Biochemist: Which surface does our nanobody cover on YgiN, the quinol monooxygenase from Microbulbifer?

The target sequence is MDGYTVSVVFEANNDQVEEMEEVVKDVYLPSIRESGMREYRWYRSRQNPNTFLLFMTWDSQAAFQAHVNTPHIQKAEADFVSKGILVKPAPESYWQYIKP

The starting nanobody is QVQLQESGGGLVQAGGSLRLSCAGSGRTFSKLIVAWFRQAPGKEREFVSSITWDGDAIVYRDSVKGRFTIARDNAANAVYLQMNSLKPEDTAVYYCAAFRIFAPDAYWGQGTQVTVSS

Modelled complex:
């Protein structure tokens, strides 16, 4: 049961880090209650304090797609757009679990 | 599965206007956020403007506010950037990108050159 693991990197402007953290808090609880959610973890970069990582695992690609289209995510996206917070390109974003 | 094509760039005198178009292919284009970026020679790519799938949230870089207007027409699968009162500092290759914030995939056009002469 490998699940569907996705990472997304965000970059906030220097004066919007606190606003980003508020959005993170607003989306966390509704997201972990969604059907098919396995893991939903937010992190800040130790190298660039304006950079955030969302690391998530869903039961399936369909569950991930449903998550992206929930009202709470769409509201957060509108908020991010209005603040100029953008997805940062990353060389790898889809992951397969390697069981040791 | 989304392909983007910019058009509308060219050479224009300072104070003039240009209208850039970002034509999207694929059914999901109307569900994506679209943003314009630009890159001048020797400079990093910079954000210009963005618009949500429904048009309700719009952002502009401060230096273009009041001069540039972004709009979308989901029936035509297109996003537009009306650029008025152009300045030499606006000279760059302009790119459109389409994405969702909470998904890692982004689609980029190949760019269109805008040159503003004094």
């Amino acid at each position: 049961m490998d699940g569907y693991t996705v990472s997304v990197v965000f970059e906030a402007n220097n004066d919007q880090v606190e606003e980003m953290e508020e959005v993170v808090k607003d989306v966390y609880l509704p997201s972990i209650r969604e059907s098919g959610m396995r893991e939903y973890r937010w992190y800040r970069s130790r190298q660039n304090p304006n950079t955030f990582l969302l690391f998530m695992t869903w039961d399936s690609q369909a569950a991930f797609q449903a998550h992206v289209n929930t009202p709470h995510i769409q509201k957060a996206e509108a908020d991010f757009v209005s603040k100029g917070i953008l997805v940062k390109p990353a060389p790898e974003s889809y992951w397969q679990y390697i069981k040791p | 599965q989304v392909q983007l094509q910019e058009s509308g760039g060219g050479l224009v005198q300072a104070g003039g206007s240009l209208r850039l178009s970002c034509a999207g292919s694929g059914r999901t284009f109307s569900k994506l956020i679209v943003a314009w970026f630009r890159q001048a020679p020797g400079k990093e790519r910079e954000f210009v403007s963005s618009i949500t799938w429904d048009g309700d949230a719009i952002v502009y870089r401060d230096s273009v506010k009041g001069r540039f207007t972004i709009a979308r027409d989901n029936a035509a699968n297109a996003v537009y950037l009306q650029m008025n009162s152009l300045k030499p500092e606006d000279t760059a290759v302009y790119y459109c990108a389409a994405f969702r914030i909470f998904a890692p995939d982004a689609y980029w056009g190949q760019g269109t050159q805008v040159t503003v002469s004094s």

Structural biologist: It covers a helical stretch running from target F64 to S82, the neighbouring strands, and the loop around L86. Numbering is sequential along each chain, with no antibody scheme. Every structure and binding outcome here is computed, not measured.

Biochemist: Mutations are always in the nanobody, and each design is compared with the parent sequence, the best so far. Does I33M with F102D strengthen binding?

Structural biologist: No, predicted binding gets much weaker, with no reliable pose. In the parent, I33 in CDR1 rests on target E77 and V81, while F102 in CDR3 fills a pocket lined by target F10, W42, L54, I73 and F80. Burying a carboxylate there is probably costly, though I33M may contribute.

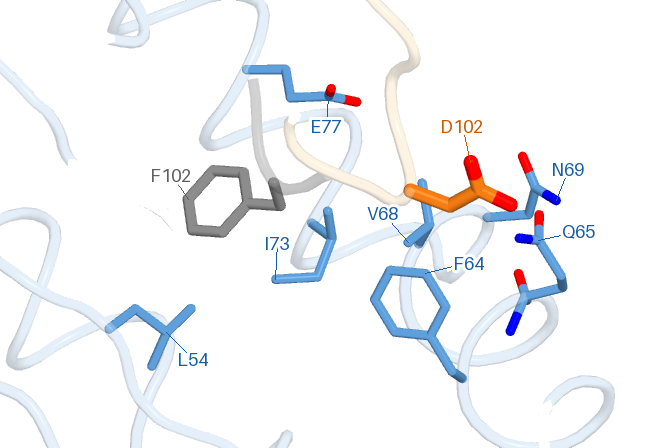
F102D overlaid on the parent pose near target L54, I73 and E77, with the old side chain gray, the new orange and target residues blue. Dashes in these pictures mark polar contacts in a single prediction; only those that persist from model to model count as bonds in the text.

Biochemist: What is the net effect of I101D and A103P in CDR3?

Structural biologist: A large predicted loss, and the placement becomes uncertain. I101 normally lies against target F10, F80 and V87, and A103 against target F64. Aspartate likely suits that greasy surface poorly, and proline may distort the loop.

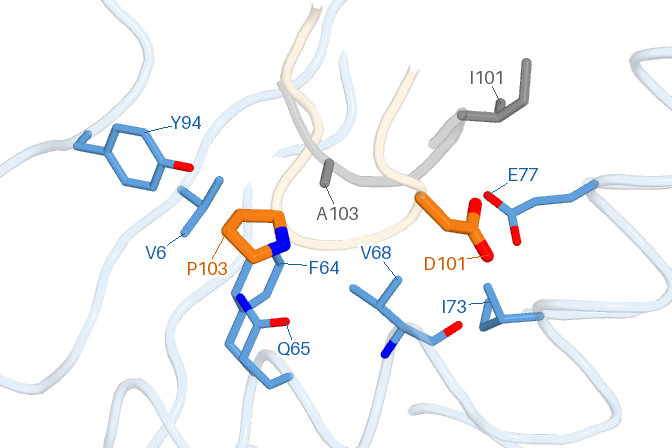
I101D and A103P overlaid on the parent pose near target F64, V68 and E77.

Biochemist: Does F102M alone hurt?

Structural biologist: Yes, it hurts predicted binding badly. The pose shifts, and methionine keeps target F10, I73 and E77 but loses W42, L54 and F80. Being hydrophobic seems insufficient; the ring's shape probably matters.

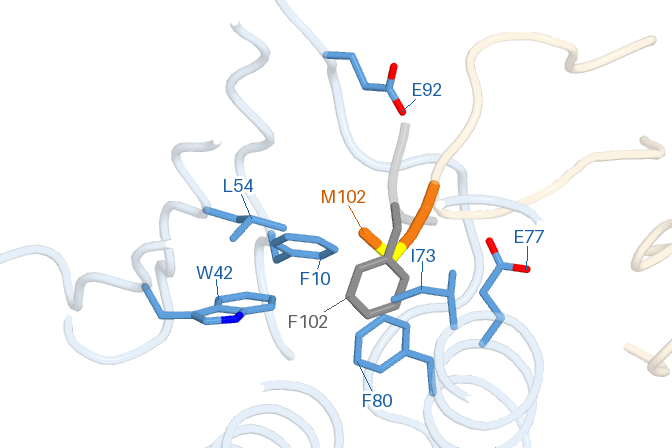
F102M among target F10, W42, L54 and I73.

Biochemist: Is the nanobody a worse binder after R100L and D105A?

Structural biologist: Yes, it is predicted to bind far worse, without a dependable pose. In the parent's CDR3, R100 forms a salt bridge with target E77 and hydrogen bonds to N69 and the V68 backbone, while D105 hydrogen bonds to target Y94. Neither replacement side chain can make such bonds.

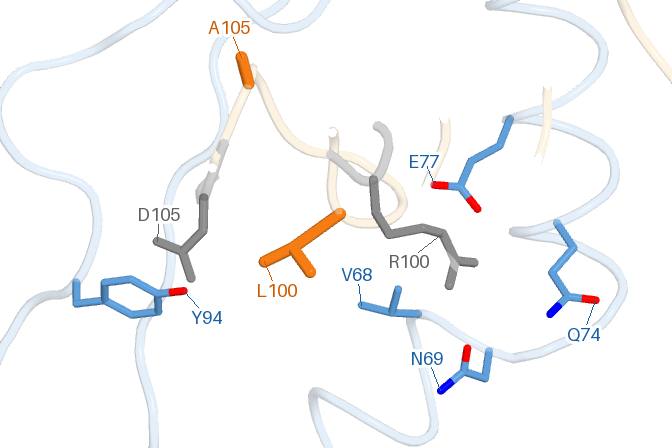
R100L and D105A overlaid on the parent pose near target N69, E77 and Y94.

Biochemist: Rate F102Y: helps, hurts, or neutral?

Structural biologist: It hurts predicted binding, though less than methionine. Tyrosine hydrogen bonds to target E77 and meets V8 and E92, but leaves W42, L54 and I73 as the pose moves. The pocket apparently accommodates the hydroxyl poorly.

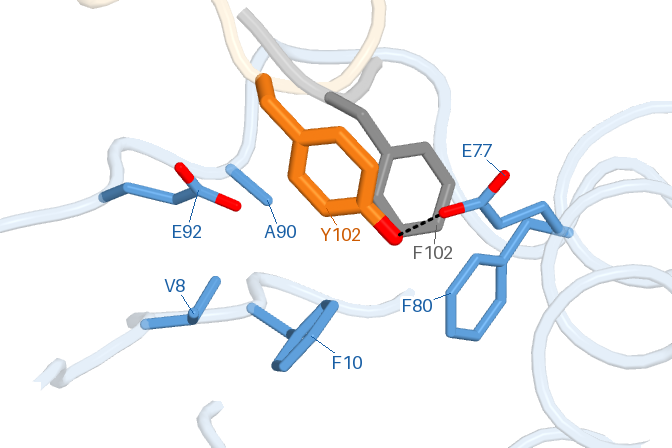
F102Y near target V8, F10, E77 and E92, with the parent overlaid on the new pose.

Biochemist: Evaluate I33V with R100M: better, worse, or equivalent?

Structural biologist: Much worse in the prediction, with no settled pose. Methionine has length but no charge for target E77, and valine may fall short of target V81. Either could be responsible.

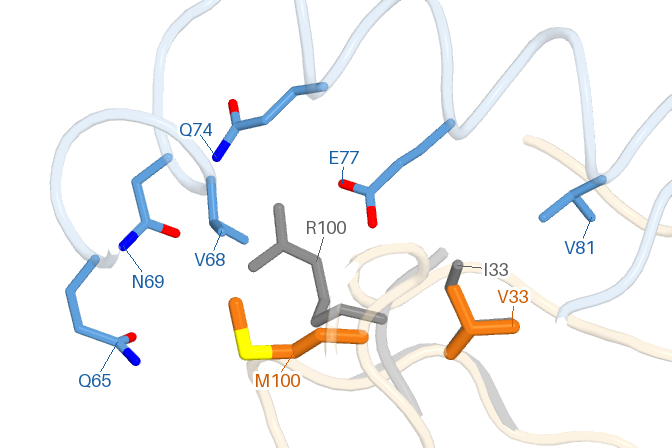
R100M and I33V overlaid on the parent pose near target N69, E77 and V81.

Biochemist: Do I101V and A103G strengthen binding?

Structural biologist: No, predicted binding drops sharply, and no convincing complex emerges. Each removes just one carbon, plausibly loosening the fit against target F80 and F64, and glycine may also make CDR3 floppier.

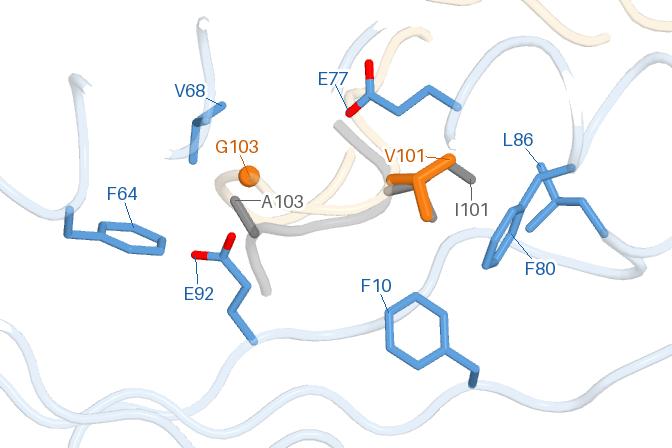
I101V and A103G near target F10, F64 and F80.

Biochemist: What is the net effect of R100H with F102M?

Structural biologist: A heavy predicted loss, leaving the pose undetermined. F102M is already damaging alone, and histidine, short and mostly uncharged, is unlikely to replace arginine's bridge to target E77.

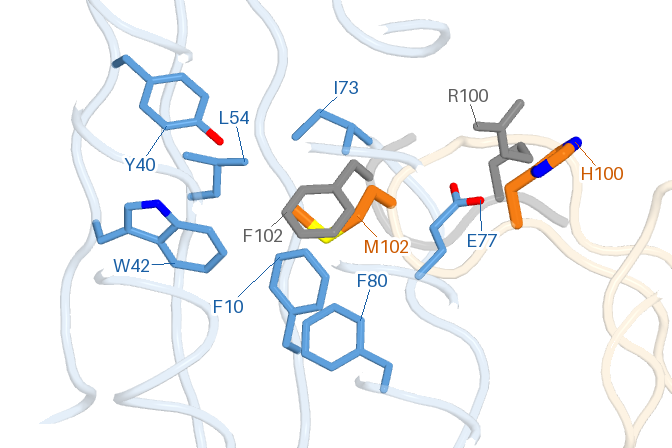
F102M and R100H near target W42, L54 and E77.

Biochemist: Does I101V with F102Y hurt?

Structural biologist: Yes, severely in the model, which finds no trustworthy pose. Tyrosine alone costs less, so trimming I101 beside target F10 and F80 seems to compound the damage.

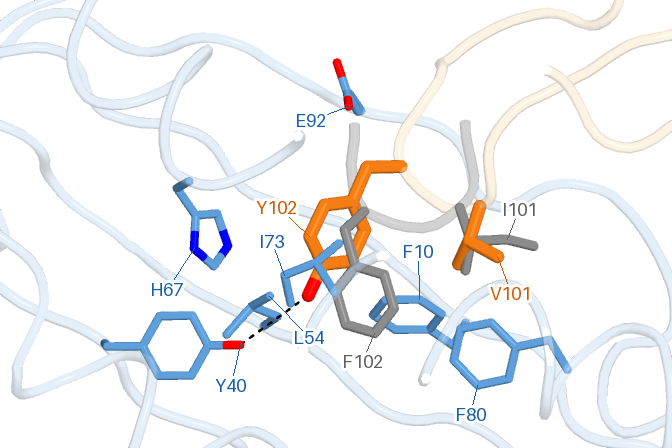
F102Y and I101V near target F10, I73 and F80.

Biochemist: Is binding worse after A103V and D105F?

Structural biologist: Yes, it is expected to be far worse, and the docking is unresolved. Phenylalanine gives up the aspartate's hydrogen bond to target Y94, while valine adds bulk by target F64. Their effects cannot be separated.

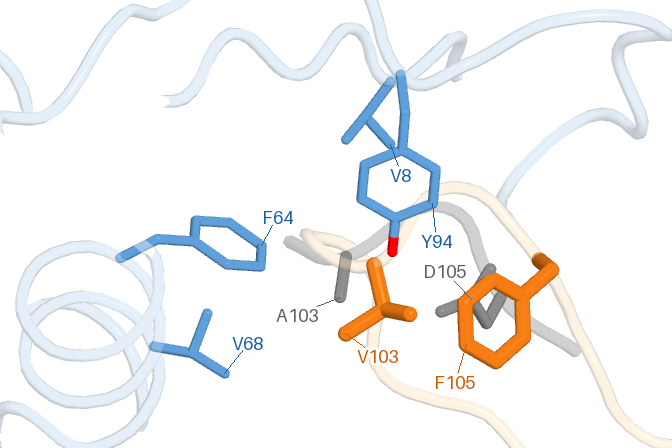
A103V and D105F overlaid on the parent pose near target F64 and Y94.

Biochemist: How would you rate A106S, further along CDR3?

Structural biologist: It helps predicted binding and joins the parent sequence. Alanine has no consistent target contact, and serine only grazes target P89, so the contacts don't explain the gain.

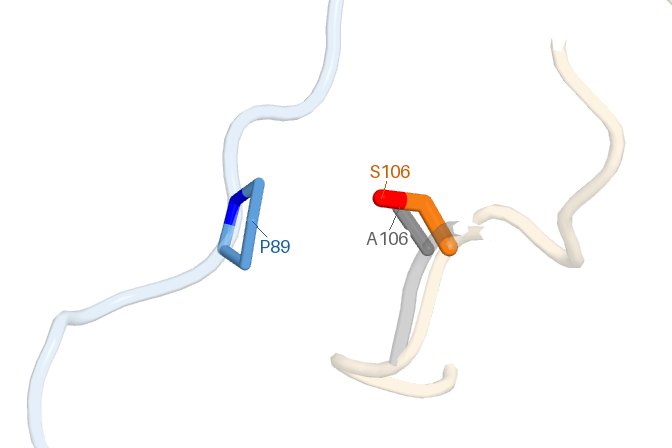
A106S beside target P89.

Biochemist: Evaluate A103I with D105R.

Structural biologist: A better predicted binder, so both are carried forward. Isoleucine extends from target F64 to V68, which suits that nonpolar patch. Arginine stays against target Y94 and trades the hydrogen bond for a salt bridge with target E92. Nanobody F37 and F99 also settle onto target P89.

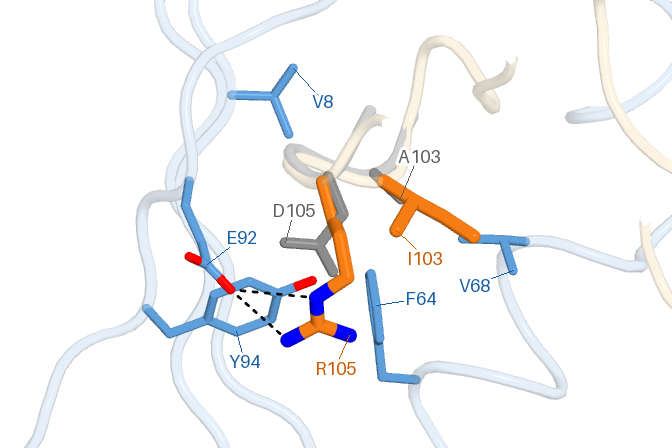
A103I and D105R near target F64, V68, E92 and Y94.

Biochemist: Do S50G and R100I strengthen that parent?

Structural biologist: No, predicted binding is far weaker, with no credible pose. S50 in CDR2 only brushes target V81, so losing R100's bonds to target E77, N69 and V68 is the likelier cause, though unproven.

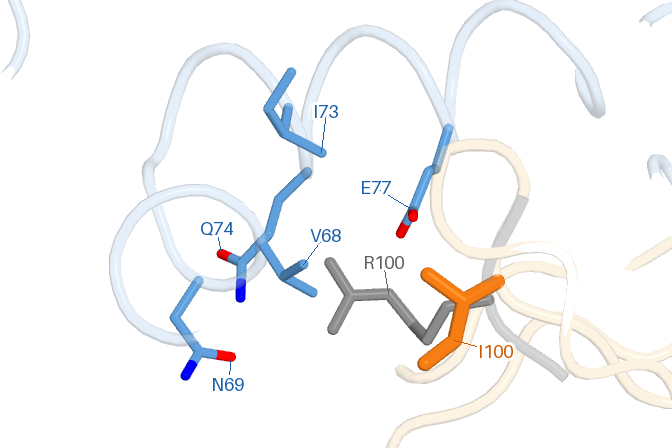
R100I near target V68, N69 and E77.

Biochemist: What is the net effect of F99R and I101W?

Structural biologist: A large computed loss, and the orientation is unclear. Arginine replaces a CDR3 ring resting on target P89 with a charge, and tryptophan may overfill isoleucine's place among target F10, F80 and L86.

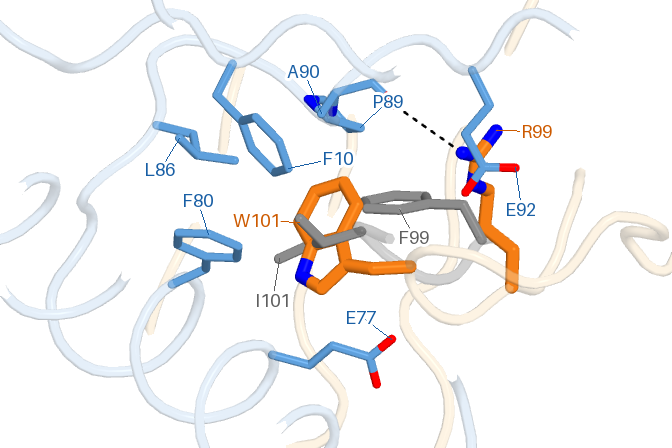
I101W and F99R near target F10, F80, L86 and P89.

Biochemist: Does A57G with S106T hurt?

Structural biologist: Yes, predicted binding suffers greatly, although threonine keeps target P89 and adds a hydrogen bond to the target A90 backbone. Glycine in CDR2 loses target S82 and hardly reaches V81, while nanobody I33, T52 and W53 each lose contact with part of that helix. A looser grip there may outweigh the new bond.

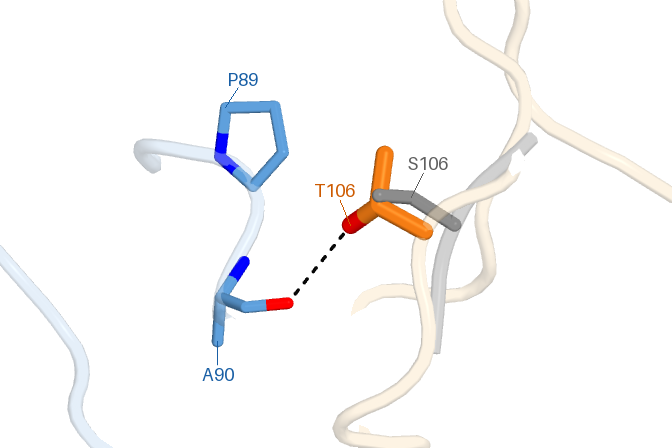
S106T beside target P89 and A90.

Biochemist: Is it a worse binder after F102W and P104F?

Structural biologist: Yes, far worse by prediction, with no well-defined pose. Tryptophan may crowd the pocket. P104 nestles against target V6, V8, S93 and Y94, where phenylalanine would add bulk and remove proline's restraint on the loop.

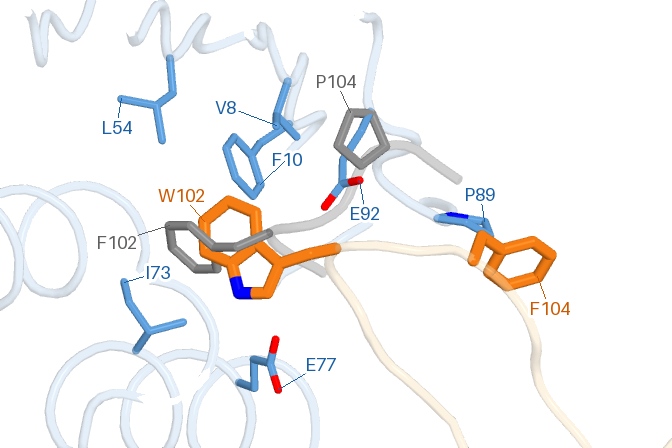
F102W and P104F near target V8, F10, L54 and I73.

Biochemist: Rate the reversion R105D.

Structural biologist: It hurts predicted binding greatly. The hydrogen bond to target Y94 returns, but the E92 salt bridge goes, as do the contacts of nanobody F37 and F99 with target P89. This isolates arginine's value, probably as a countercharge to E92; I103's own contribution remains unknown.

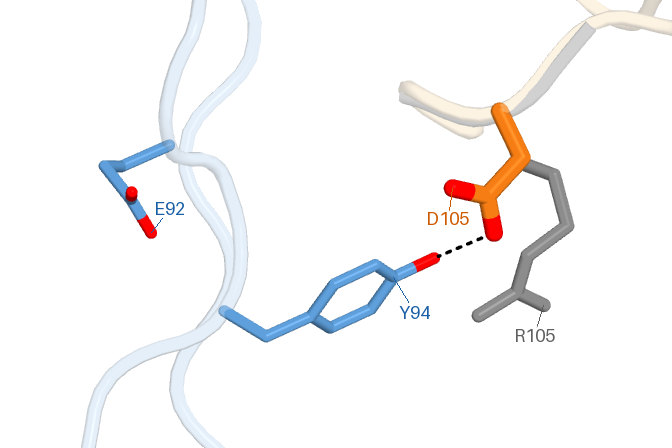
R105D beside target E92 and Y94.

Biochemist: Evaluate I58F with F99Y.

Structural biologist: A better predicted binder, and both are kept. Position 58 in CDR2 still just skims target V81 and S82, and tyrosine rests on target P89 as phenylalanine does. These unchanged contacts neither explain the gain nor show which mutation supplies it.

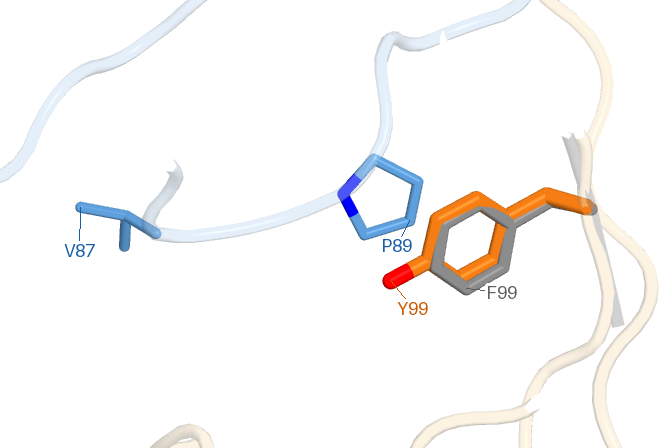
F99Y near target V87 and P89.

Biochemist: Which design is best overall?

Structural biologist: That last one, carrying I58F, F99Y, A103I, D105R and A106S. It is predicted to bind far better than the starting nanobody, with a confidently modelled interface.

Its sequence is QVQLQESGGGLVQAGGSLRLSCAGSGRTFSKLIVAWFRQAPGKEREFVSSITWDGDAFVYRDSVKGRFTIARDNAANAVYLQMNSLKPEDTAVYYCAAYRIFIPRSYWGQGTQVTVSS

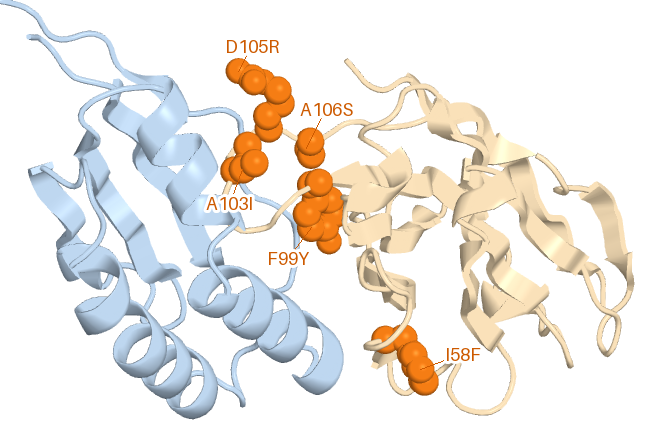
The final complex, with the target pale blue, the nanobody pale orange and side chains that differ from the start as orange spheres.

Biochemist: So what does this target want from a binder?

Structural biologist: The predictions favor a CDR3 with a closely fitted hydrophobic centre flanked by positive charges. Nanobody F102 fills the pocket around target F10, W42 and L54, with I101 against target F80, I103 against F64 and V68, and P104 on the strands. On either side, R100 pairs with target E77 and R105 with target E92. An aromatic ring at 99 and serine at 106 meet target P89, while CDR1 and CDR2 hold the helix around target V81.

They disfavor methionine or tyrosine at 102 and aspartate at 105, each tested alone. With less certainty, because those mutations come in pairs, they also argue against replacing R100, resizing I101, burying an acid in the hydrophobic centre, or putting glycine at 57 or 103.